# A helical minibinder for ribosomal protein uS10

A phenylalanine on one of the target's strands offers a hydrophobic surface with room for two binder helices to meet over it. The target is the small ribosomal subunit protein uS10 from Mycoplasma, and the binder is a 78-residue helical miniprotein. All structures and binding outcomes here come from a prediction model, not from measurement.

Target sequence: MAKVTIKVKAFEASLVDAAALKIVETAKAAGAKVSGPVPLPTKREVFTVLKSVHVNKKSREQFEIRTNKRLIKLAEVSAELMDKLQRLNLPSGVKVEVINK

Starting binder: SVIEKLKRLLRINIMTYRFLMQLRRELGSTPRIERERRKVIRAIRRIAGALERQSHSPEARRVVAEARRVLQEAEDDN

A model of the two together, with the target as the first chain:
């Protein structure tokens, strides 16, 4: 049985958490022991957009782009689970790194 | 640019919505999935509105149209 570390990165917390949830539930269903997801430091970029078309009233709306990161450690990973993890249908905005150390 | 950032953010949220719907089909409706679904729907609506106000380019219109289809799909699912 292998031990595996998975790092998940995404630009939105909802996206990274959805991907992490899918990985965790998949691993639990396959009988693996799961640690995490543990949040890693988030990189933030803030930008402002004017809400109103009236130039005499300044109304501003702030948006953020965050690079969210999560770490998941799996133990007792079967060959079946490894195949399933490689075949997971994850959004293209999610980067997943599998580390076998 | 602000417009490129809005387009990128909207696409990310649309993809998150689709992923959550895949999870709901696979795992069933859970309080956590429904909470995240509502958050993403609110985000899509807010970002699409901002993008529509800021740009009328063909690309922006296409992403806004996709967002509007997602929002209609979400309403029909209720």
């Amino acid at each position: 049985m292998a031990k595996v570390t998975i790092k998940v990165k995404a630009f939105e917390a909802s996206l990274v958490d959805a991907a992490a949830l899918k990985i965790v539930e998949t691993a639990k269903a396959a009988g693996a022991k799961v640690s995490g997801p543990v949040p890693l430091p988030t990189k933030r970029e803030v930008f402002t957009v004017l809400k109103s078309v009236h130039v005499n009233k300044k109304s501003r709306e702030q948006f953020e782009i965050r690079t969210n990161k999560r770490l998941i450690k799996l133990a007792e990973v079967s060959a079946e689970l490894m195949d399933k993890l490689q075949r997971l249908n994850l959004p293209s905005g999610v980067k997943v790194e599998v580390i076998n150390k | 640019s602000v417009i490129e950032k809005l387009k990128r953010l909207l696409r990310i949220n649309i993809m998150t919505y689709r992923f959550l719907m895949q999870l709901r089909r696979e795992l069933g409706s859970t309080p956590r999935i429904e909470r995240e679904r509502r958050k993403v729907i609110r985000a899509i609506r807010r970002i699409a509105g901002a993008l529509e106000r800021q740009s009328h380019s063909p690309e922006a219109r296409r992403v806004v149209a996709e967002a509007r289809r997602v929002l209609q799909e979400a309403e029909d699912d209720n």

That phenylalanine is target F63, and binder L6, L9, R46, I47 and A50 surround it. Farther along helix 1, binder F19 rests against target A18 and P91. Each trial mutates the template, meaning the best design so far, and is judged against it.

## The strand face

Trial 1 makes E26→D/A50→Y. Binder E26, in helix 1, has no stable contact, while A50, in helix 2, sits against target F63. The pair is predicted to be deleterious, and the model cannot place the binder with confidence. A tyrosine probably does not fit where a methyl group meets the ring, though the mutations are not tested separately.

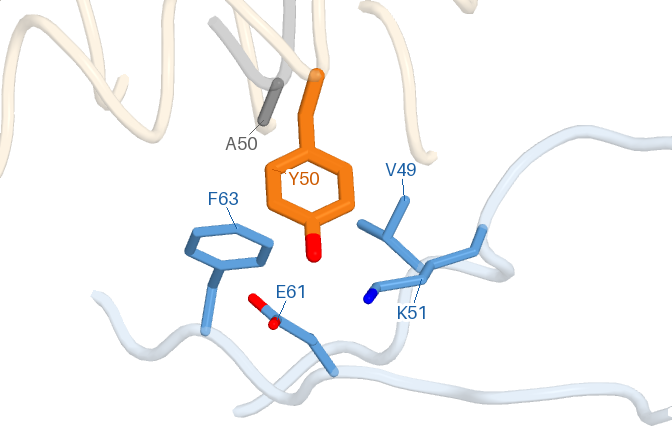
A50→Y near target V49, K51, E61 and F63, with the old side chain gray, the new one orange and target residues blue. The close-ups each come from a single predicted structure, whose polar contacts are dashed; the text follows the consensus of the predictions, so the two can differ.

Trial 2, L6→W, replaces a helix 1 leucine nestled among target F47, V49 and F63. This variant is less likely to bind, by the model. No reliable pose emerges, which suggests that the indole is too bulky for the space.

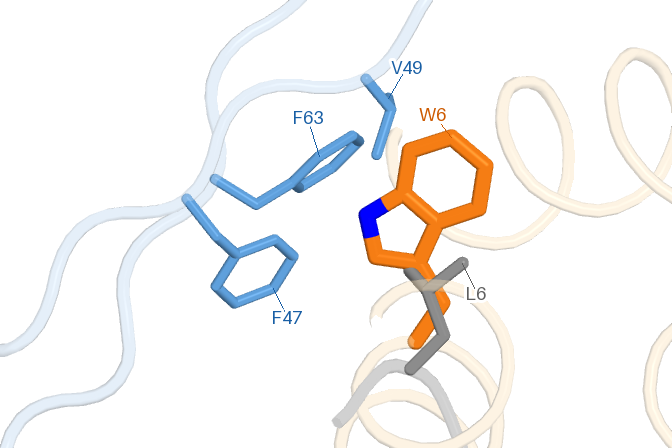
L6→W among target F47, V49 and F63.

In trial 3, L6→N/L23→R changes the same leucine and another in helix 1 that has no lasting target contact. The prediction is deleterious, and the placement is uncertain. A polar amide would suit the hydrophobic patch poorly, but the arginine may share the blame.

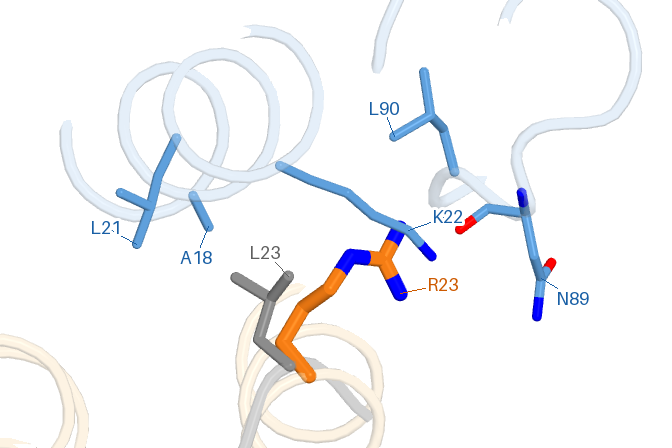
L23→R, overlaid on the template's pose, near target A18, L21, K22, N89 and L90.

## Around the target's F11–E12 loop

Trial 4 is K39→R, at a helix 2 lysine that makes no consistent contact. By the model, the variant is more likely to bind, and it becomes the template. R39 forms a salt bridge with target E12, presumably because the guanidinium reaches a carboxylate more readily than the lysine does.

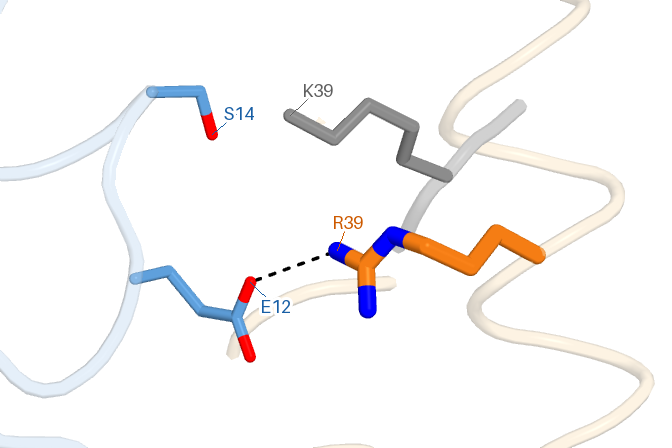
K39→R beside target E12 and S14.

Trial 5 combines L6→M/R8→M. Binder L6 fills the patch at target F47, V49 and F63, and R8 lies on target F11 while pairing with E45. The result is predicted to be neutral, so the template stays. M6 keeps F47 and V49 but loses F63, and M8 keeps F11 without the salt bridge. A flexible hydrophobic chain seems acceptable at position 6, and the R8 ion pair looks dispensable.

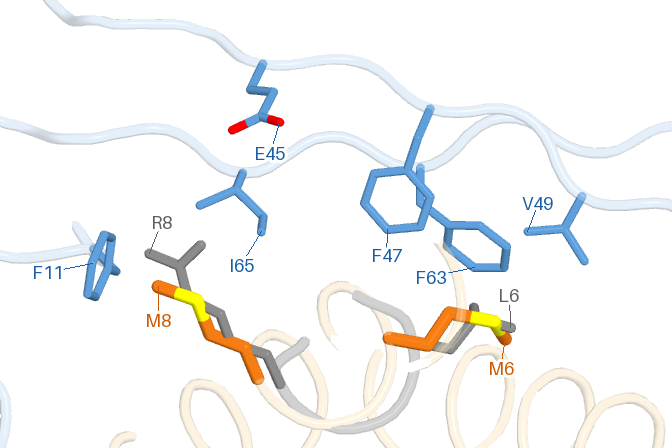
L6→M/R8→M with target F11, E45, F47, V49, F63 and I65.

## Across helices 1 and 2

Trial 6, L6→W/R53→K, changes the leucine in the strand patch and a helix 2 arginine that pairs with target E61. The variant is much less likely to bind, by the model, which finds no convincing pose. Tryptophan is already unfavorable alone, so the lysine's share is unclear.

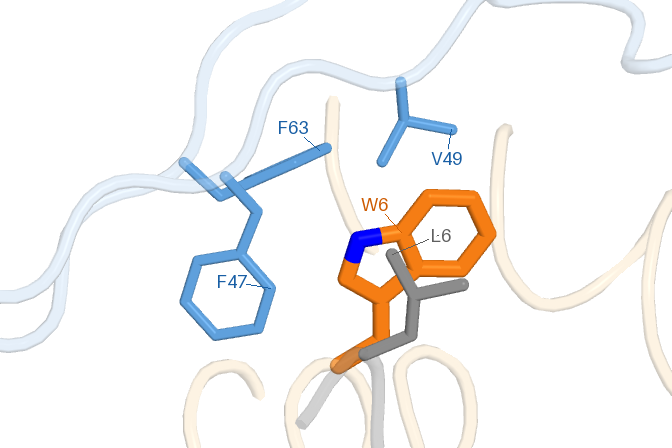
L6→W against target F47, V49 and F63.

Trial 7 makes N13→E/L20→M in helix 1, where the old residues only graze target E12 and S14, respectively. These mutations are predicted to be neutral and are not kept. E13 has no stable contact and M20 still brushes S14, so neither position appears to contribute much in this pose.

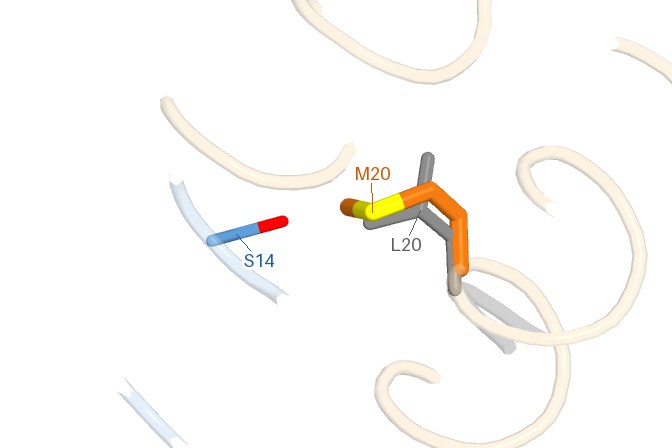
L20→M near target S14.

Trial 8 is E36→H/R61→K. Binder E36, in helix 2, lies close to the like charge of target E12, and binder R61, in helix 3, has no regular contact. The pair is predicted to be strongly beneficial and enters the template. H36 hydrogen-bonds to target S14 and packs against S14 and D17, while K61 remains uninvolved. Binder V2, K5 and I12 gain contacts with target F47, I65 and E12, respectively, and the salt bridges from binder R8 to target E45 and binder R32 to target D17 disappear. Relief of repulsion and the histidine's fit are the likely explanation, although no trial isolates H36.

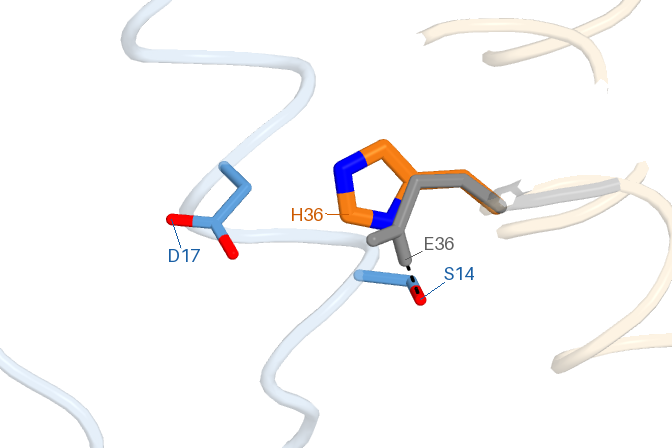
E36→H beside target S14 and D17, with the old binder overlaid on the new pose.

Trial 9, R46→K/R53→I, alters the helix 2 arginines that pair with target E61. R46 also lies against target E61 and F63 and hydrogen-bonds to the Q62 backbone. The predicted effect is severely deleterious, leaving no dependable pose. Isoleucine cannot form a salt bridge and lysine offers fewer hydrogen-bond donors, so this polar anchor is probably undone, by either mutation or both.

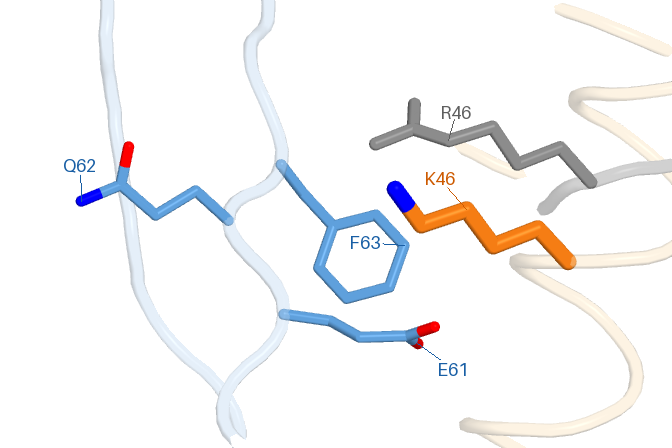
R46→K next to target E61, Q62 and F63.

## Along helix 1

Trial 10 introduces V2→H/F19→H. Binder V2 touches target F47, and F19 is bedded among target A18, A19, K22, L90 and P91. By the model, this variant is far less likely to bind. It adopts a different pose, with H2 on target V53 and H19 against F47, hydrogen-bonded to E45. The smaller, polar ring plausibly cannot hold the phenylalanine's hydrophobic site, though H2 may contribute.

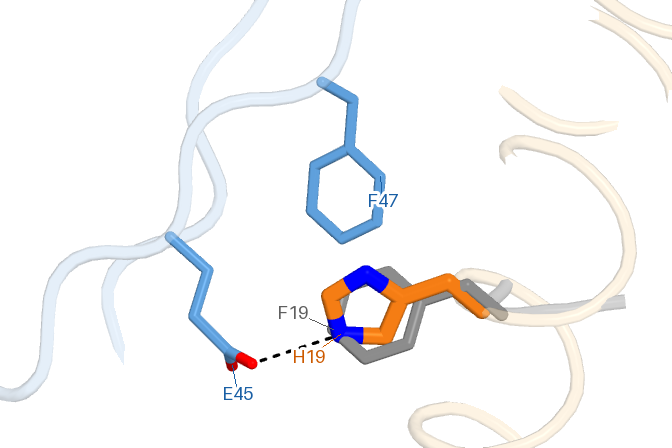
F19→H with target E45 and F47, the old binder overlaid on the new pose.

Trial 11, Q22→R, replaces a glutamine that just reaches target K22. The mutation is predicted to be deleterious. R22 finds no stable partner and the pose shifts: binder V2 moves from target F47 to V49, binder R8 regains target E45, and the K5 and I12 contacts from trial 8 are lost. Repulsion from the target lysine may be responsible.

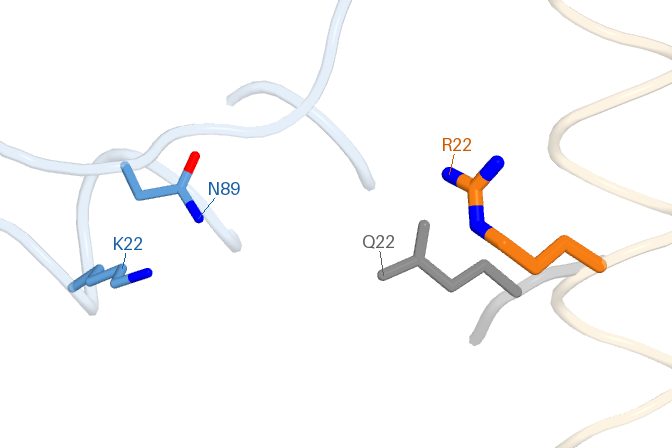
Q22→R near target K22 and N89.

In trial 12, L27→H changes a leucine resting on target L21 and E25. The model rates the variant less likely to bind. H27 makes no lasting contact, and the start of helix 1 rearranges its contacts as in trial 11. Nonpolar packing at this end seems to help seat the whole helix.

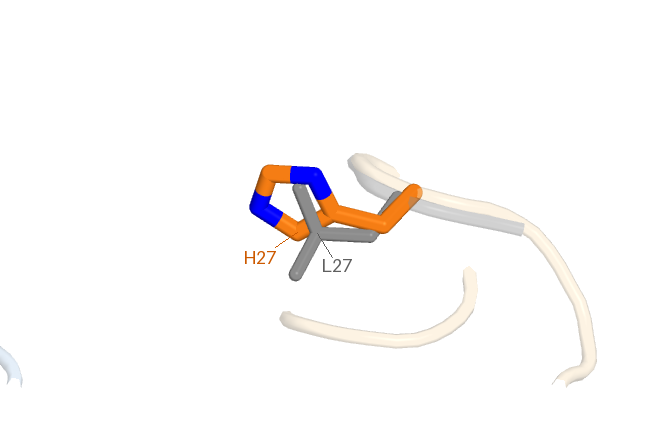
L27→H, with the old binder overlaid on the new pose and no target residue close enough to draw.

Trial 13 makes V2→I/M15→H, where the old residues lie on target F47 and P91, respectively. Together they are predicted to be deleterious. I2 keeps F47, H15 hydrogen-bonds to the side chain and backbone of target S92, and binder H36 gains a hydrogen bond to target E12. However, binder K5, I12 and T16 lose their packing on target I65, E12 and S14. The new polar bonds apparently do not repay the lost packing.

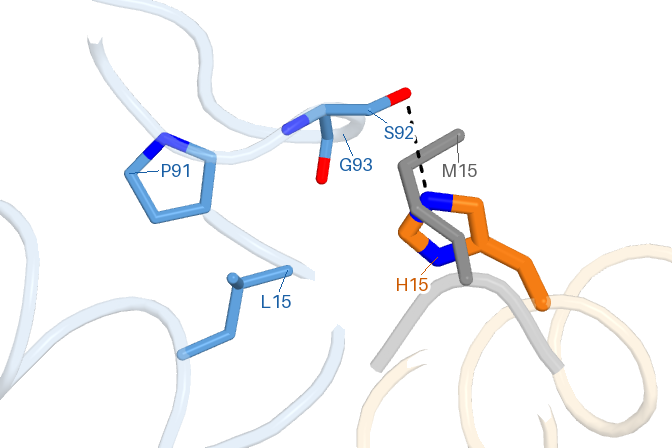
M15→H among target L15, P91, S92 and G93.

## The edges of the interface

Trial 14 is R32→E/V40→T, both in helix 2, with R32 skimming target L21 and V40 skimming S14. This design is more likely to bind, by the model, and becomes the template. E32 lightly touches target D17 and L21, T40 still skims S14, and binder N13 now packs against target E12 and hydrogen-bonds to it. The mutated residues' own contacts do not explain the gain.

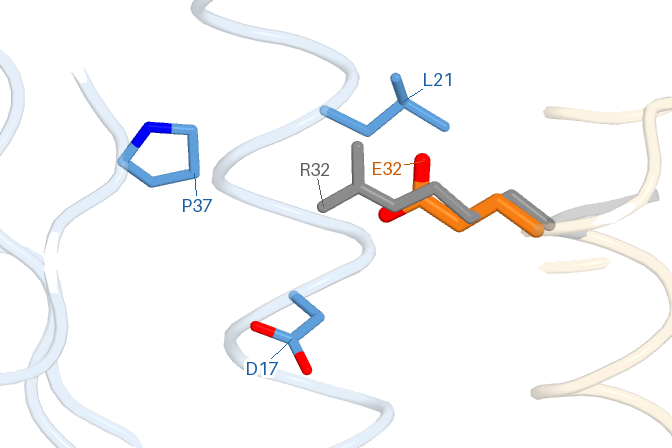
R32→E near target D17, L21 and P37.

Trial 15, N13→S, shortens the asparagine bonded to target E12. The change is predicted to be neutral and is not kept. S13 hardly reaches E12, so that hydrogen bond is unlikely to account for the previous gain.

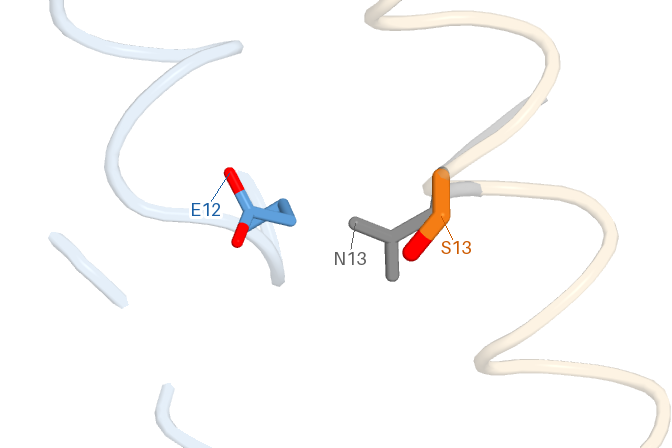
N13→S beside target E12.

Trial 16 combines R39→G/Q54→E. Binder R39 by now only brushes target A13 and S14, while Q54 lies on target V49 and hydrogen-bonds to the L50 backbone. The prediction is deleterious. G39 has no stable contact, and E54 keeps V49 but loses the hydrogen bond. Glutamate lacks the amide donor and glycine tends to destabilize helices, so either could be the cause.

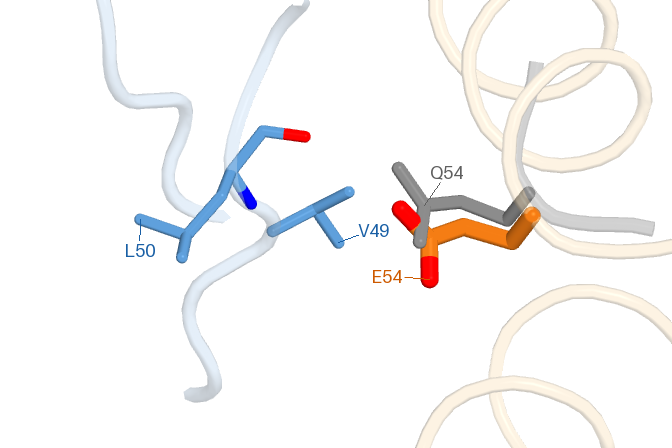
Q54→E with target V49 and L50.

## What the target wants

The best design comes from trial 14 and carries R32→E/E36→H/K39→R/V40→T/R61→K. By the model, it is far more likely to bind than the starting binder, and its interface is predicted with confidence.

Final binder: SVIEKLKRLLRINIMTYRFLMQLRRELGSTPEIERHRRRTIRAIRRIAGALERQSHSPEAKRVVAEARRVLQEAEDDN

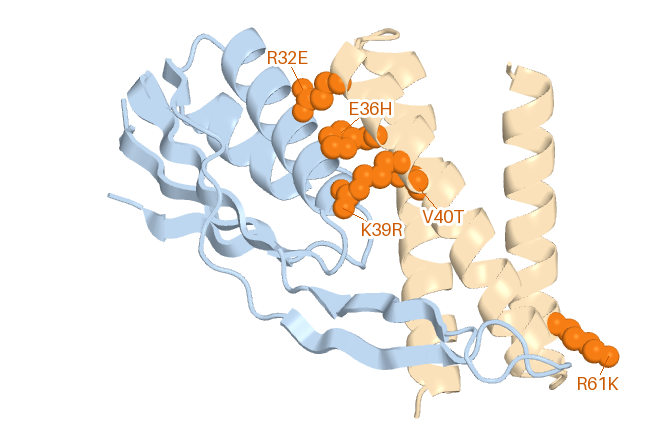
The final complex, with the target pale blue, the binder pale orange and side chains that differ from the start as orange spheres.

The predictions favor hydrophobic packing at both ends of helix 1. Over target F47, V49 and F63, they favor leucine or methionine at binder position 6, with L9, I47 and a small residue at 50 alongside. Against the target's helix and its L90–P91 loop, they favor keeping binder M15, F19 and L27.

Among polar residues, the preferred arrangement has binder R46 and R53 at target E61, Q54 at the target L50 backbone, H36 at target S14 and D17, and arginine at binder 39. Binder position 13 is tolerant. Much of this rests on paired mutations, so individual preferences are provisional.

The model disfavors excess bulk in the strand patch, an acidic binder residue at 36 near target E12, a positive charge facing target K22, and histidine in place of helix 1's hydrophobic contacts, even when it brings new hydrogen bonds.